The binder, an antibody Fv, covered a patch of the target, Exosporium leader peptide, made of β-strands and adjoining loops. Polar side chains and exposed backbone lay beside a hydrophobic cluster of valine, isoleucine and phenylalanine.

Target sequence: MGVFLDMRTSENSGSVGAPGLPLSESPEPFGVIGLQTQGVINPIITFNGTVGVTGELGDTFVVEIVRGFVYDPFFIIYRAEGTVGQNGGAEFHSFTAQDLTAPPALENVYTSFISGVSTAVRTGPEMFYGIAATN

Starting Fv: VH: QVQLQESGPGLVKPSQTLSLTCSFSGFSLNTSNVIVGWIRQPSGKGLEWLAHIYGNDIKPYNPSLKSRLTISKDTSKNQVSLKITSVTAADTAVYFCAHLNLRHYYFDYWGQGTLVTVSS VL: DIQMTQSTSSLSASVGDRVTITCRASQSISRKLNWYQQKPGKAVKLLIYYASSLQSGVPSRFSGSGSGTDYTLTISSLQQEDFATYFCQQYYSIPLTFGQGTKLEIK

Folding the sequences together gives this model.
Amino acid sequence: MGVFLDMRTSENSGSVGAPGLPLSESPEPFGVIGLQTQGVINPIITFNGTVGVTGELGDTFVVEIVRGFVYDPFFIIYRAEGTVGQNGGAEFHSFTAQDLTAPPALENVYTSFISGVSTAVRTGPEMFYGIAATN
Amino acid sequence: QVQLQESGPGLVKPSQTLSLTCSFSGFSLNTSNVIVGWIRQPSGKGLEWLAHIYGNDIKPYNPSLKSRLTISKDTSKNQVSLKITSVTAADTAVYFCAHLNLRHYYFDYWGQGTLVTVSS
Amino acid sequence: DIQMTQSTSSLSASVGDRVTITCRASQSISRKLNWYQQKPGKAVKLLIYYASSLQSGVPSRFSGSGSGTDYTLTISSLQQEDFATYFCQQYYSIPLTFGQGTKLEIK
């Protein structure tokens, strides 16, 4: 029996062709959301998102979600590695994540990051959203 | 060419509300990854971050001033506004707006600043 | 809140000198620190981000270093145009905070 707290969305690109930047081995942000968690103890937080990547077969990339504004490995709540499955074809990869460890706060901020080999390009779409609930 | 320019009233009486506008060009606040912030500098003193706003309306405020600050945007006009209520002489400063980078939270493009004096 | 301290408020040096400006954080900030230059009548300019990365268009005589709580900005050979006030800024946490500034005066 969940009670809804908040839903926030982040869109960097809704279509293929944007942002059109090569990946970097350093994490690059692609979205940020501020969920109004209202001071609830043990909020239930879930995420969904999609990233679009074009590269060479076997090129690797990583999606991470950090609790906070700033990249800090201590606050990574989600990390997944993907690989490009074909040369030159636009691919999109959808992900689902959760944070069940968030502290009580009026607002919990999450930033999404992507990194990978520079032969792969961020061709879009790029978006994610979060939903916060309580029991 | 990213450019930002502040405008404000110049002189404000104590207890009134100070309203500032940042007009910018060379970017738009239409995605979550674009950020504009406000910084002030009292004469002969250091810089103080006040607030910033993301394209998706996340609005961090300096906690020491949060009860008196309101930041807002008008995406169609490429403008960001800041209001400071109940001003005192301590609010006399040069006010800057600046573009803020999401990755490393640096202010890479600044306006020239606008002086606001709070005086009877 | 993280306090940033620049212990030297004013520094005098001659053209050609090597100058070092220091900045100390009240806690470890994991290199999440930026440096700025402020000149009278000009817009504030970003010099260094992430403790040591040089911003595009900034002369190579500027460099940054440090870790933990202690950070430095170095100008390897001071030029006449480097007369300015220099600020550090942390972004380890909100609120974003600046050092008080170090004014560099040319003898």

Every structure and effect on binding here was a model's prediction, plausible perhaps, but never measured. Numbering ran sequentially along each chain, and binder residues are marked VH or VL.

## Mutant 1: VH 56 and 105

Leucine went in place of VH Asn56, which hydrogen-bonded to the backbone of target Val32, and valine in place of VH Tyr105, which bonded to the backbone of target Phe69 and lay against Phe69 and Val70. The pair was computed to be strongly unfavorable. No reliable complex emerged. Neither new side chain could form hydrogen bonds, a possible cause, though their effects could not be separated.

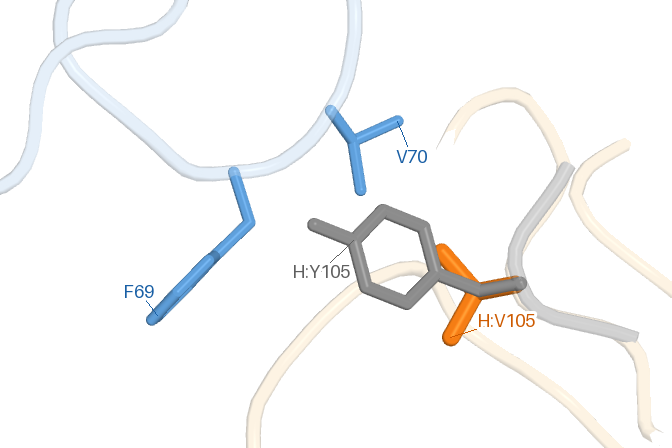
Valine (orange) in place of VH Tyr105 (gray), overlaid on the parent pose, with target Phe69 and Val70 (blue). Throughout, dashed lines are the polar contacts of just the one model drawn; the text counts only contacts that most of the models share.

## Mutant 2: VH 35

This mutant had alanine in place of VH Ile35, a CDR-H1 residue without persistent target contact. It was computed to be much less favorable than the parent sequence, and its placement became uncertain. Contacts did not explain this; perhaps isoleucine braced the binding loops from within.

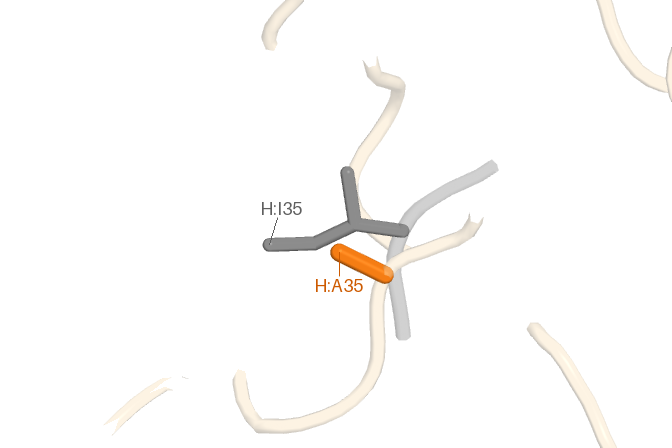
Alanine in place of VH Ile35, with no target residue near enough to draw.

## Mutant 3: VH 58

Valine was tried in place of VH Ile58, which rested on target Val32, Ile33 and Phe69 from CDR-H2. The computed effect was neutral, and the parent sequence stayed. Valine reached the same residues, suggesting that a smaller branched side chain sufficed, although VH Arg103 lost contact with target Pro29, and VL Lys32 with target Val70.

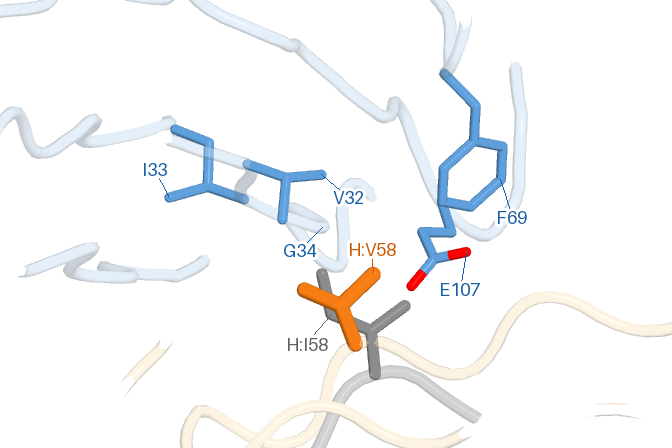
Valine in place of VH Ile58, with target Val32, Ile33, Gly34, Phe69 and Glu107.

## Mutant 4: VH 33

In CDR-H1, serine stood in place of VH Asn33, which touched and hydrogen-bonded to target Asn12. Predicted binding hardly moved, so the edit was not kept. Serine gave up the packing but preserved the hydrogen bond, perhaps the more useful interaction.

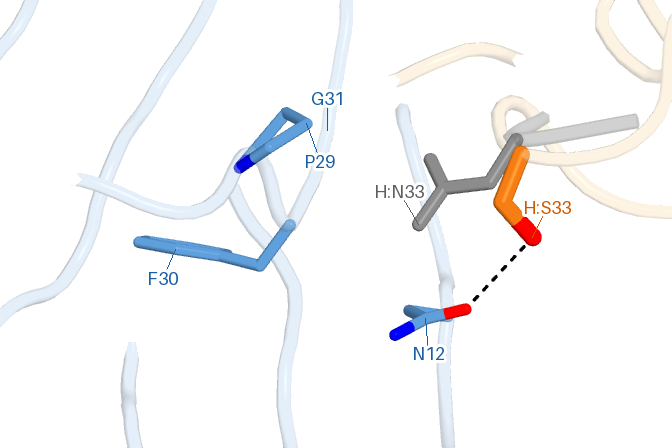
Serine in place of VH Asn33, with target Asn12, Pro29, Phe30 and Gly31.

## Mutant 5: VL 92

Serine went in place of VL Tyr92, a CDR-L3 residue that only grazed target Asp72. This edit was computed to be favorable and entered the parent sequence. Serine merely brushed target Val70, so direct contacts offered little explanation. Removing a bulky, little-used ring may have helped the loop settle.

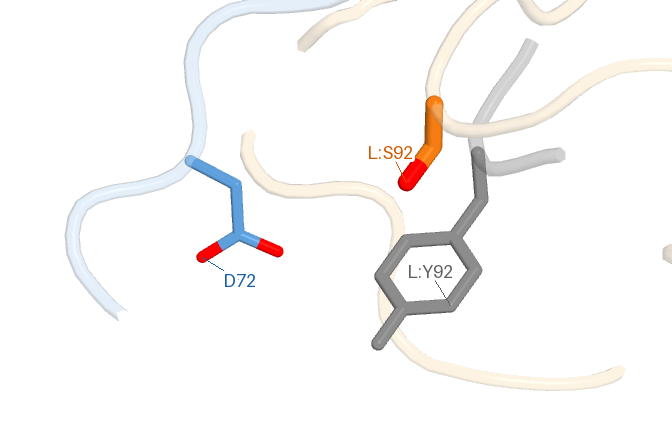
Serine in place of VL Tyr92, with target Asp72.

## Mutant 6: VH 54

The edit was tryptophan in place of VH Tyr54, whose ring in CDR-H2 lay against target Val32 and Phe69. The computed result was highly unfavorable. The Fv had no dependable position on the target, possibly because the larger indole did not fit the space tyrosine had filled.

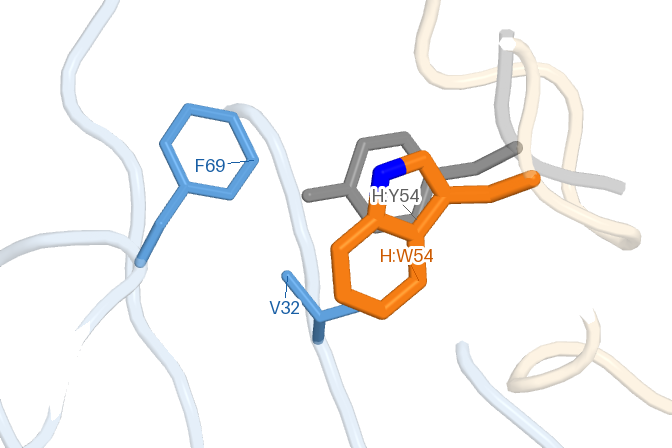
Tryptophan in place of VH Tyr54, with target Val32 and Phe69.

## Mutant 7: VH 31

Serine was put in place of VH Thr31, which skimmed target Glu11 from CDR-H1. The mutant was computed to be about level with the parent sequence and was set aside. Serine lightly touched target Glu11 and Asn12. VH Ser32 traded its hydrogen bond to target Ser10 for one to the Glu11 backbone, and VH Tyr105 regained packing against target Phe69. This peripheral position apparently had little need of threonine's methyl group.

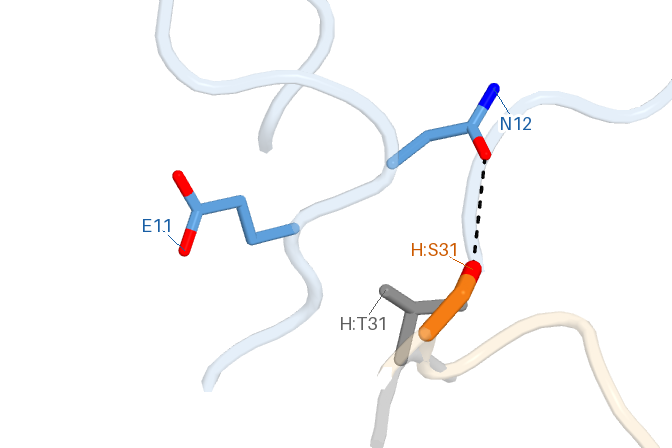
Serine in place of VH Thr31, with target Glu11 and Asn12.

## Mutant 8: VH 105

CDR-H3 received asparagine in place of VH Tyr105, which in the parent sequence bonded to the backbone of target Phe69 and leaned on Val70. By a wide margin, this was computed to be unfavorable, leaving no trustworthy interface. Asparagine could form hydrogen bonds but probably lacked the reach and surface of tyrosine, as valine had.

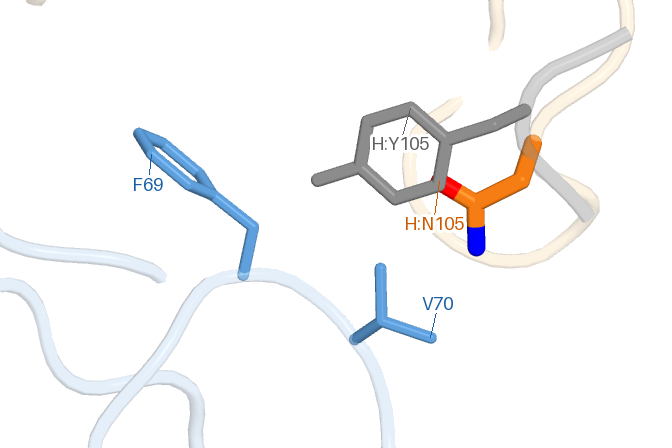
Asparagine in place of VH Tyr105, overlaid on the parent pose, with target Phe69 and Val70.

## Mutant 9: VH 56

Valine went in place of VH Asn56, which by now hydrogen-bonded from CDR-H2 to the backbone of target Thr9 and Val32. The edit was computed to be severely unfavorable, and the binding mode was unresolved. A branched hydrocarbon would likely leave those backbone groups covered but without polar partners.

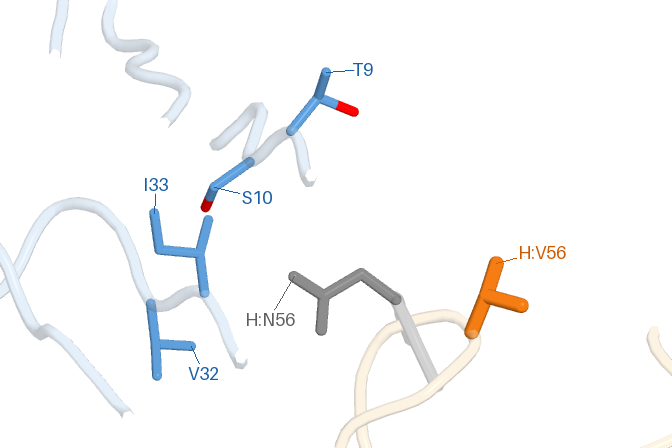
Valine in place of VH Asn56, overlaid on the parent pose, with target Thr9, Ser10, Val32 and Ile33.

## Mutant 10: VH 54

This mutant carried glutamine in place of VH Tyr54, the ring against target Val32 and Phe69. It was computed to be far less favorable than the parent sequence. No convincing complex formed. A flexible, polar side chain was presumably a poor substitute for a flat ring on this hydrophobic surface.

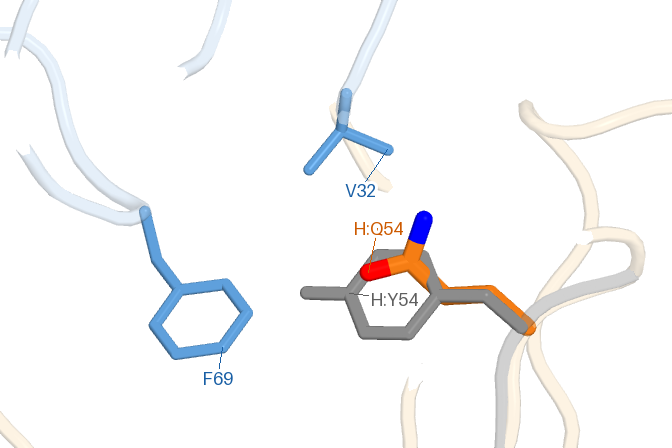
Glutamine in place of VH Tyr54, overlaid on the parent pose, with target Val32 and Phe69.

## Mutant 11: VH 56 and 58

Arginine in place of VH Asn56 accompanied leucine in place of VH Ile58. The asparagine had bonded to the backbone of target Thr9 and Val32, while the isoleucine covered target Val32, Ile33, Gly34 and Phe69. Together the edits were computed to be very unfavorable, and new contacts could not be assigned. Arginine may have been too long for the backbone site; leucine's share was unknown.

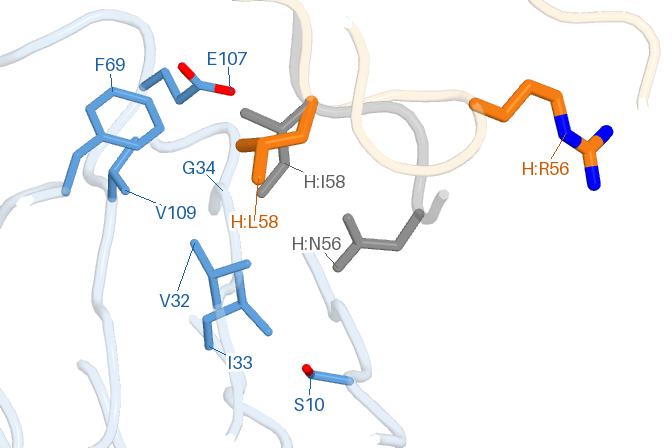
Arginine in place of VH Asn56 and leucine in place of VH Ile58, overlaid on the parent pose, with target residues including Ser10, Val32, Ile33 and Phe69.

## Mutant 12: VH 32 and 56

Glutamate went in place of VH Ser32, which touched and hydrogen-bonded to target Ser10, and tyrosine in place of VH Asn56, the partner of the target backbone at Thr9 and Val32. The outcome was computed to be sharply unfavorable, with no settled orientation for the Fv. Both edits enlarged small polar residues, and either could have crowded the strands.

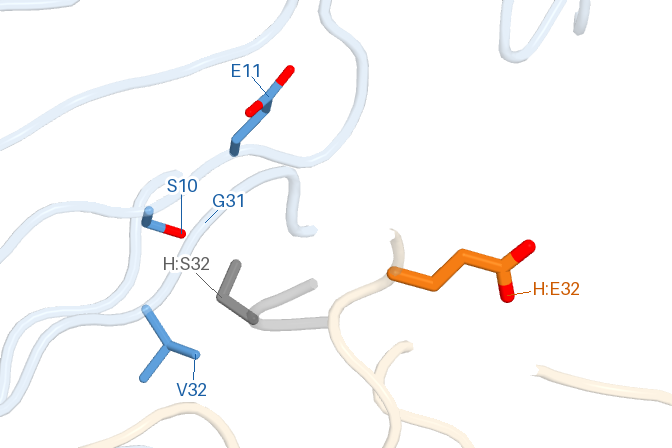
Glutamate in place of VH Ser32, overlaid on the parent pose, with target Ser10, Glu11, Gly31 and Val32.

## Mutant 13: VH 60

Alanine was tried in place of VH Pro60, a CDR-H2 residue touching target Phe69. Computed to be favorable, it joined VL Ser92 in the parent sequence. Alanine still met Phe69. VH Arg103 shifted its packing from target Pro29 to Leu21, while VH Tyr105 and VL Lys32 came off target Val70. These contacts did not clearly explain the gain; releasing proline's backbone constraint may have allowed a better fit.

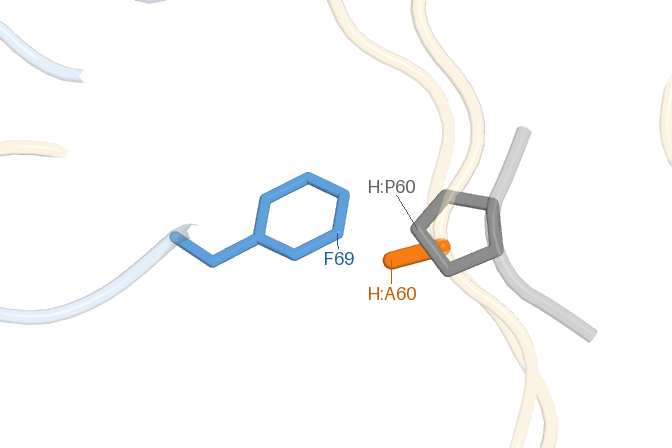
Alanine in place of VH Pro60, with target Phe69.

## Mutant 14: VH 58 and 103

Tyrosine stood in place of VH Ile58, which contacted target Val32, Ile33, Gly34 and Phe69. Phenylalanine stood in place of VH Arg103 in CDR-H3, which lay along target Leu21 and Glu28 and formed a salt bridge with the latter. The combination was computed to be strongly unfavorable and gave no credible arrangement. Crowding at VH 58, loss of the charge pair, or both could have been responsible.

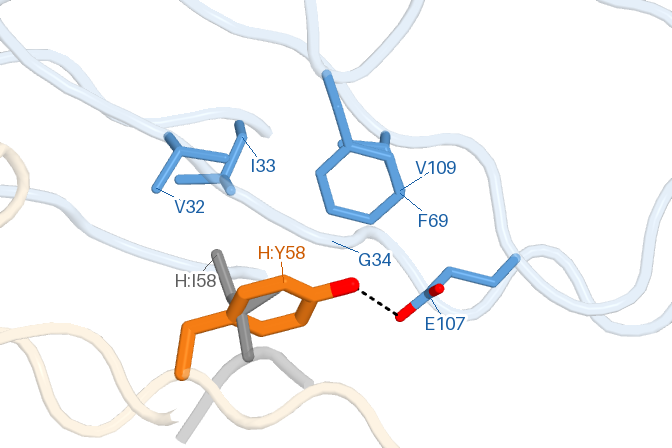
Tyrosine in place of VH Ile58, with target residues including Val32, Ile33, Gly34 and Phe69.

## Mutant 15: VH 31 and 58

Valine went in place of both VH Thr31, which faintly touched target Glu11, and VH Ile58, which sat on target Val32, Ile33, Gly34 and Phe69. This pair was computed to be favorable, and both edits passed into the parent sequence.

VH Val31 made no lasting contact, and VH Val58 kept all but Gly34. VH Asn33 gained hydrogen bonds to target Ser10 and the Phe30 backbone, VH Leu102 reached target Val32, and VH Ser32 lost its bond to target Ser10. A reseating of CDR-H1 may have helped. Valine at VH 58 had been neutral alone, but in an earlier parent sequence, so neither edit could take sole credit.

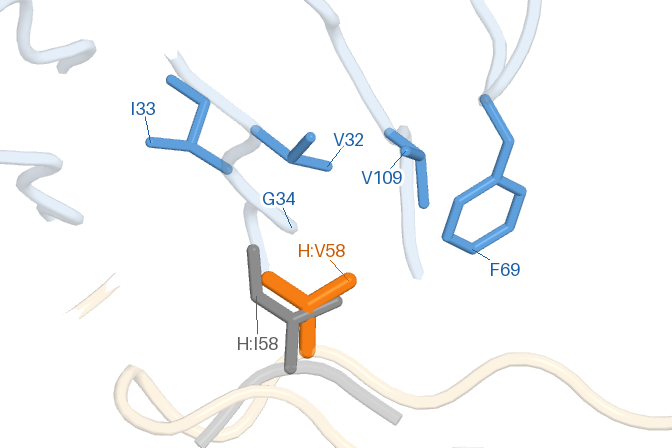
Valine in place of VH Ile58, with target Val32, Ile33, Gly34, Phe69 and Val109.

## Mutant 16: VH 54

Phenylalanine was put in place of VH Tyr54, still lying against target Val32 and Phe69. The edit was computed to be neither favorable nor unfavorable, and tyrosine stayed. Phenylalanine made the same contacts, implying that the ring mattered more than its hydroxyl.

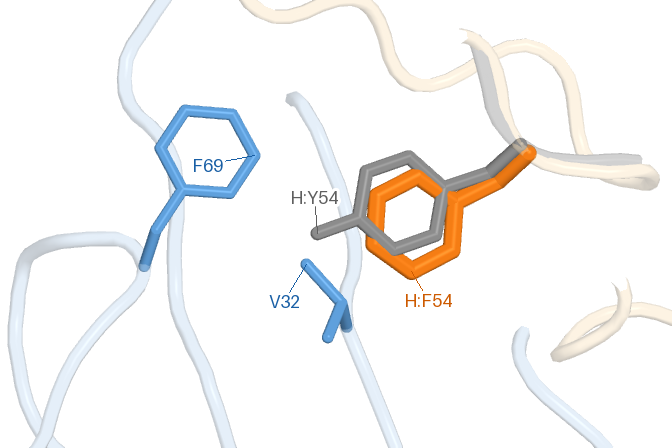
Phenylalanine in place of VH Tyr54, with target Val32 and Phe69.

## The resulting Fv

Mutant 15 was the best overall, with a confidently predicted interface, and was computed to be far more favorable than the start. It carried serine in place of VL Tyr92, alanine in place of VH Pro60, and valine in place of both VH Thr31 and VH Ile58.

Final Fv: VH: QVQLQESGPGLVKPSQTLSLTCSFSGFSLNVSNVIVGWIRQPSGKGLEWLAHIYGNDVKAYNPSLKSRLTISKDTSKNQVSLKITSVTAADTAVYFCAHLNLRHYYFDYWGQGTLVTVSS VL: DIQMTQSTSSLSASVGDRVTITCRASQSISRKLNWYQQKPGKAVKLLIYYASSLQSGVPSRFSGSGSGTDYTLTISSLQQEDFATYFCQQYSSIPLTFGQGTKLEIK

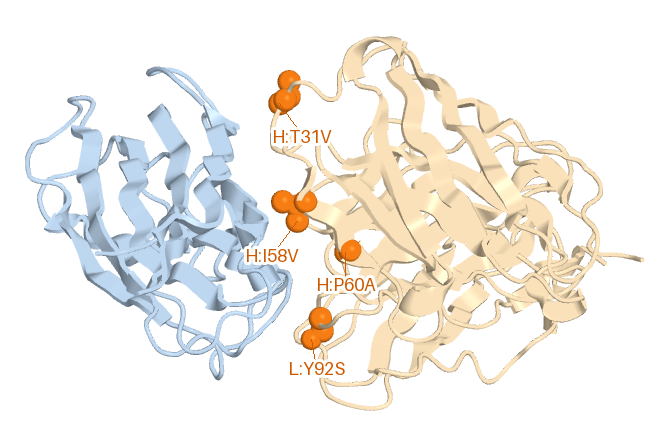
The whole final complex, with the target pale blue, the binder pale orange and side chains that differ from the start as orange spheres.

## What the predictions favored

The predictions favored closely sized hydrophobic groups around target Val32, Ile33 and Phe69: tyrosine or phenylalanine at VH 54, valine or isoleucine at VH 58, and alanine over proline at VH 60. VH Leu102 and VL Ile94 added packing but were never varied.

Polar contacts surrounded this core. The preferred design kept VH Asn56 on the backbone of target Thr9 and Val32, VH Tyr105 on the backbone of target Phe69, and small polar residues at VH 32 and 33 along target Ser10 to Asn12. VH Arg103 paired with target Glu28, though that charge was never tested alone. Away from the main contacts, isoleucine at VH 35 and serine at VL 92 were preferred.

The predictions argued against tryptophan or glutamine at VH 54, valine at VH 56, asparagine at VH 105 and alanine at VH 35. Every paired mutant that removed VH Asn56 or VH Arg103 also fared badly. Computed gains came from edits that left the ring at VH 54 and the polar anchors in place while adjusting the residues around them.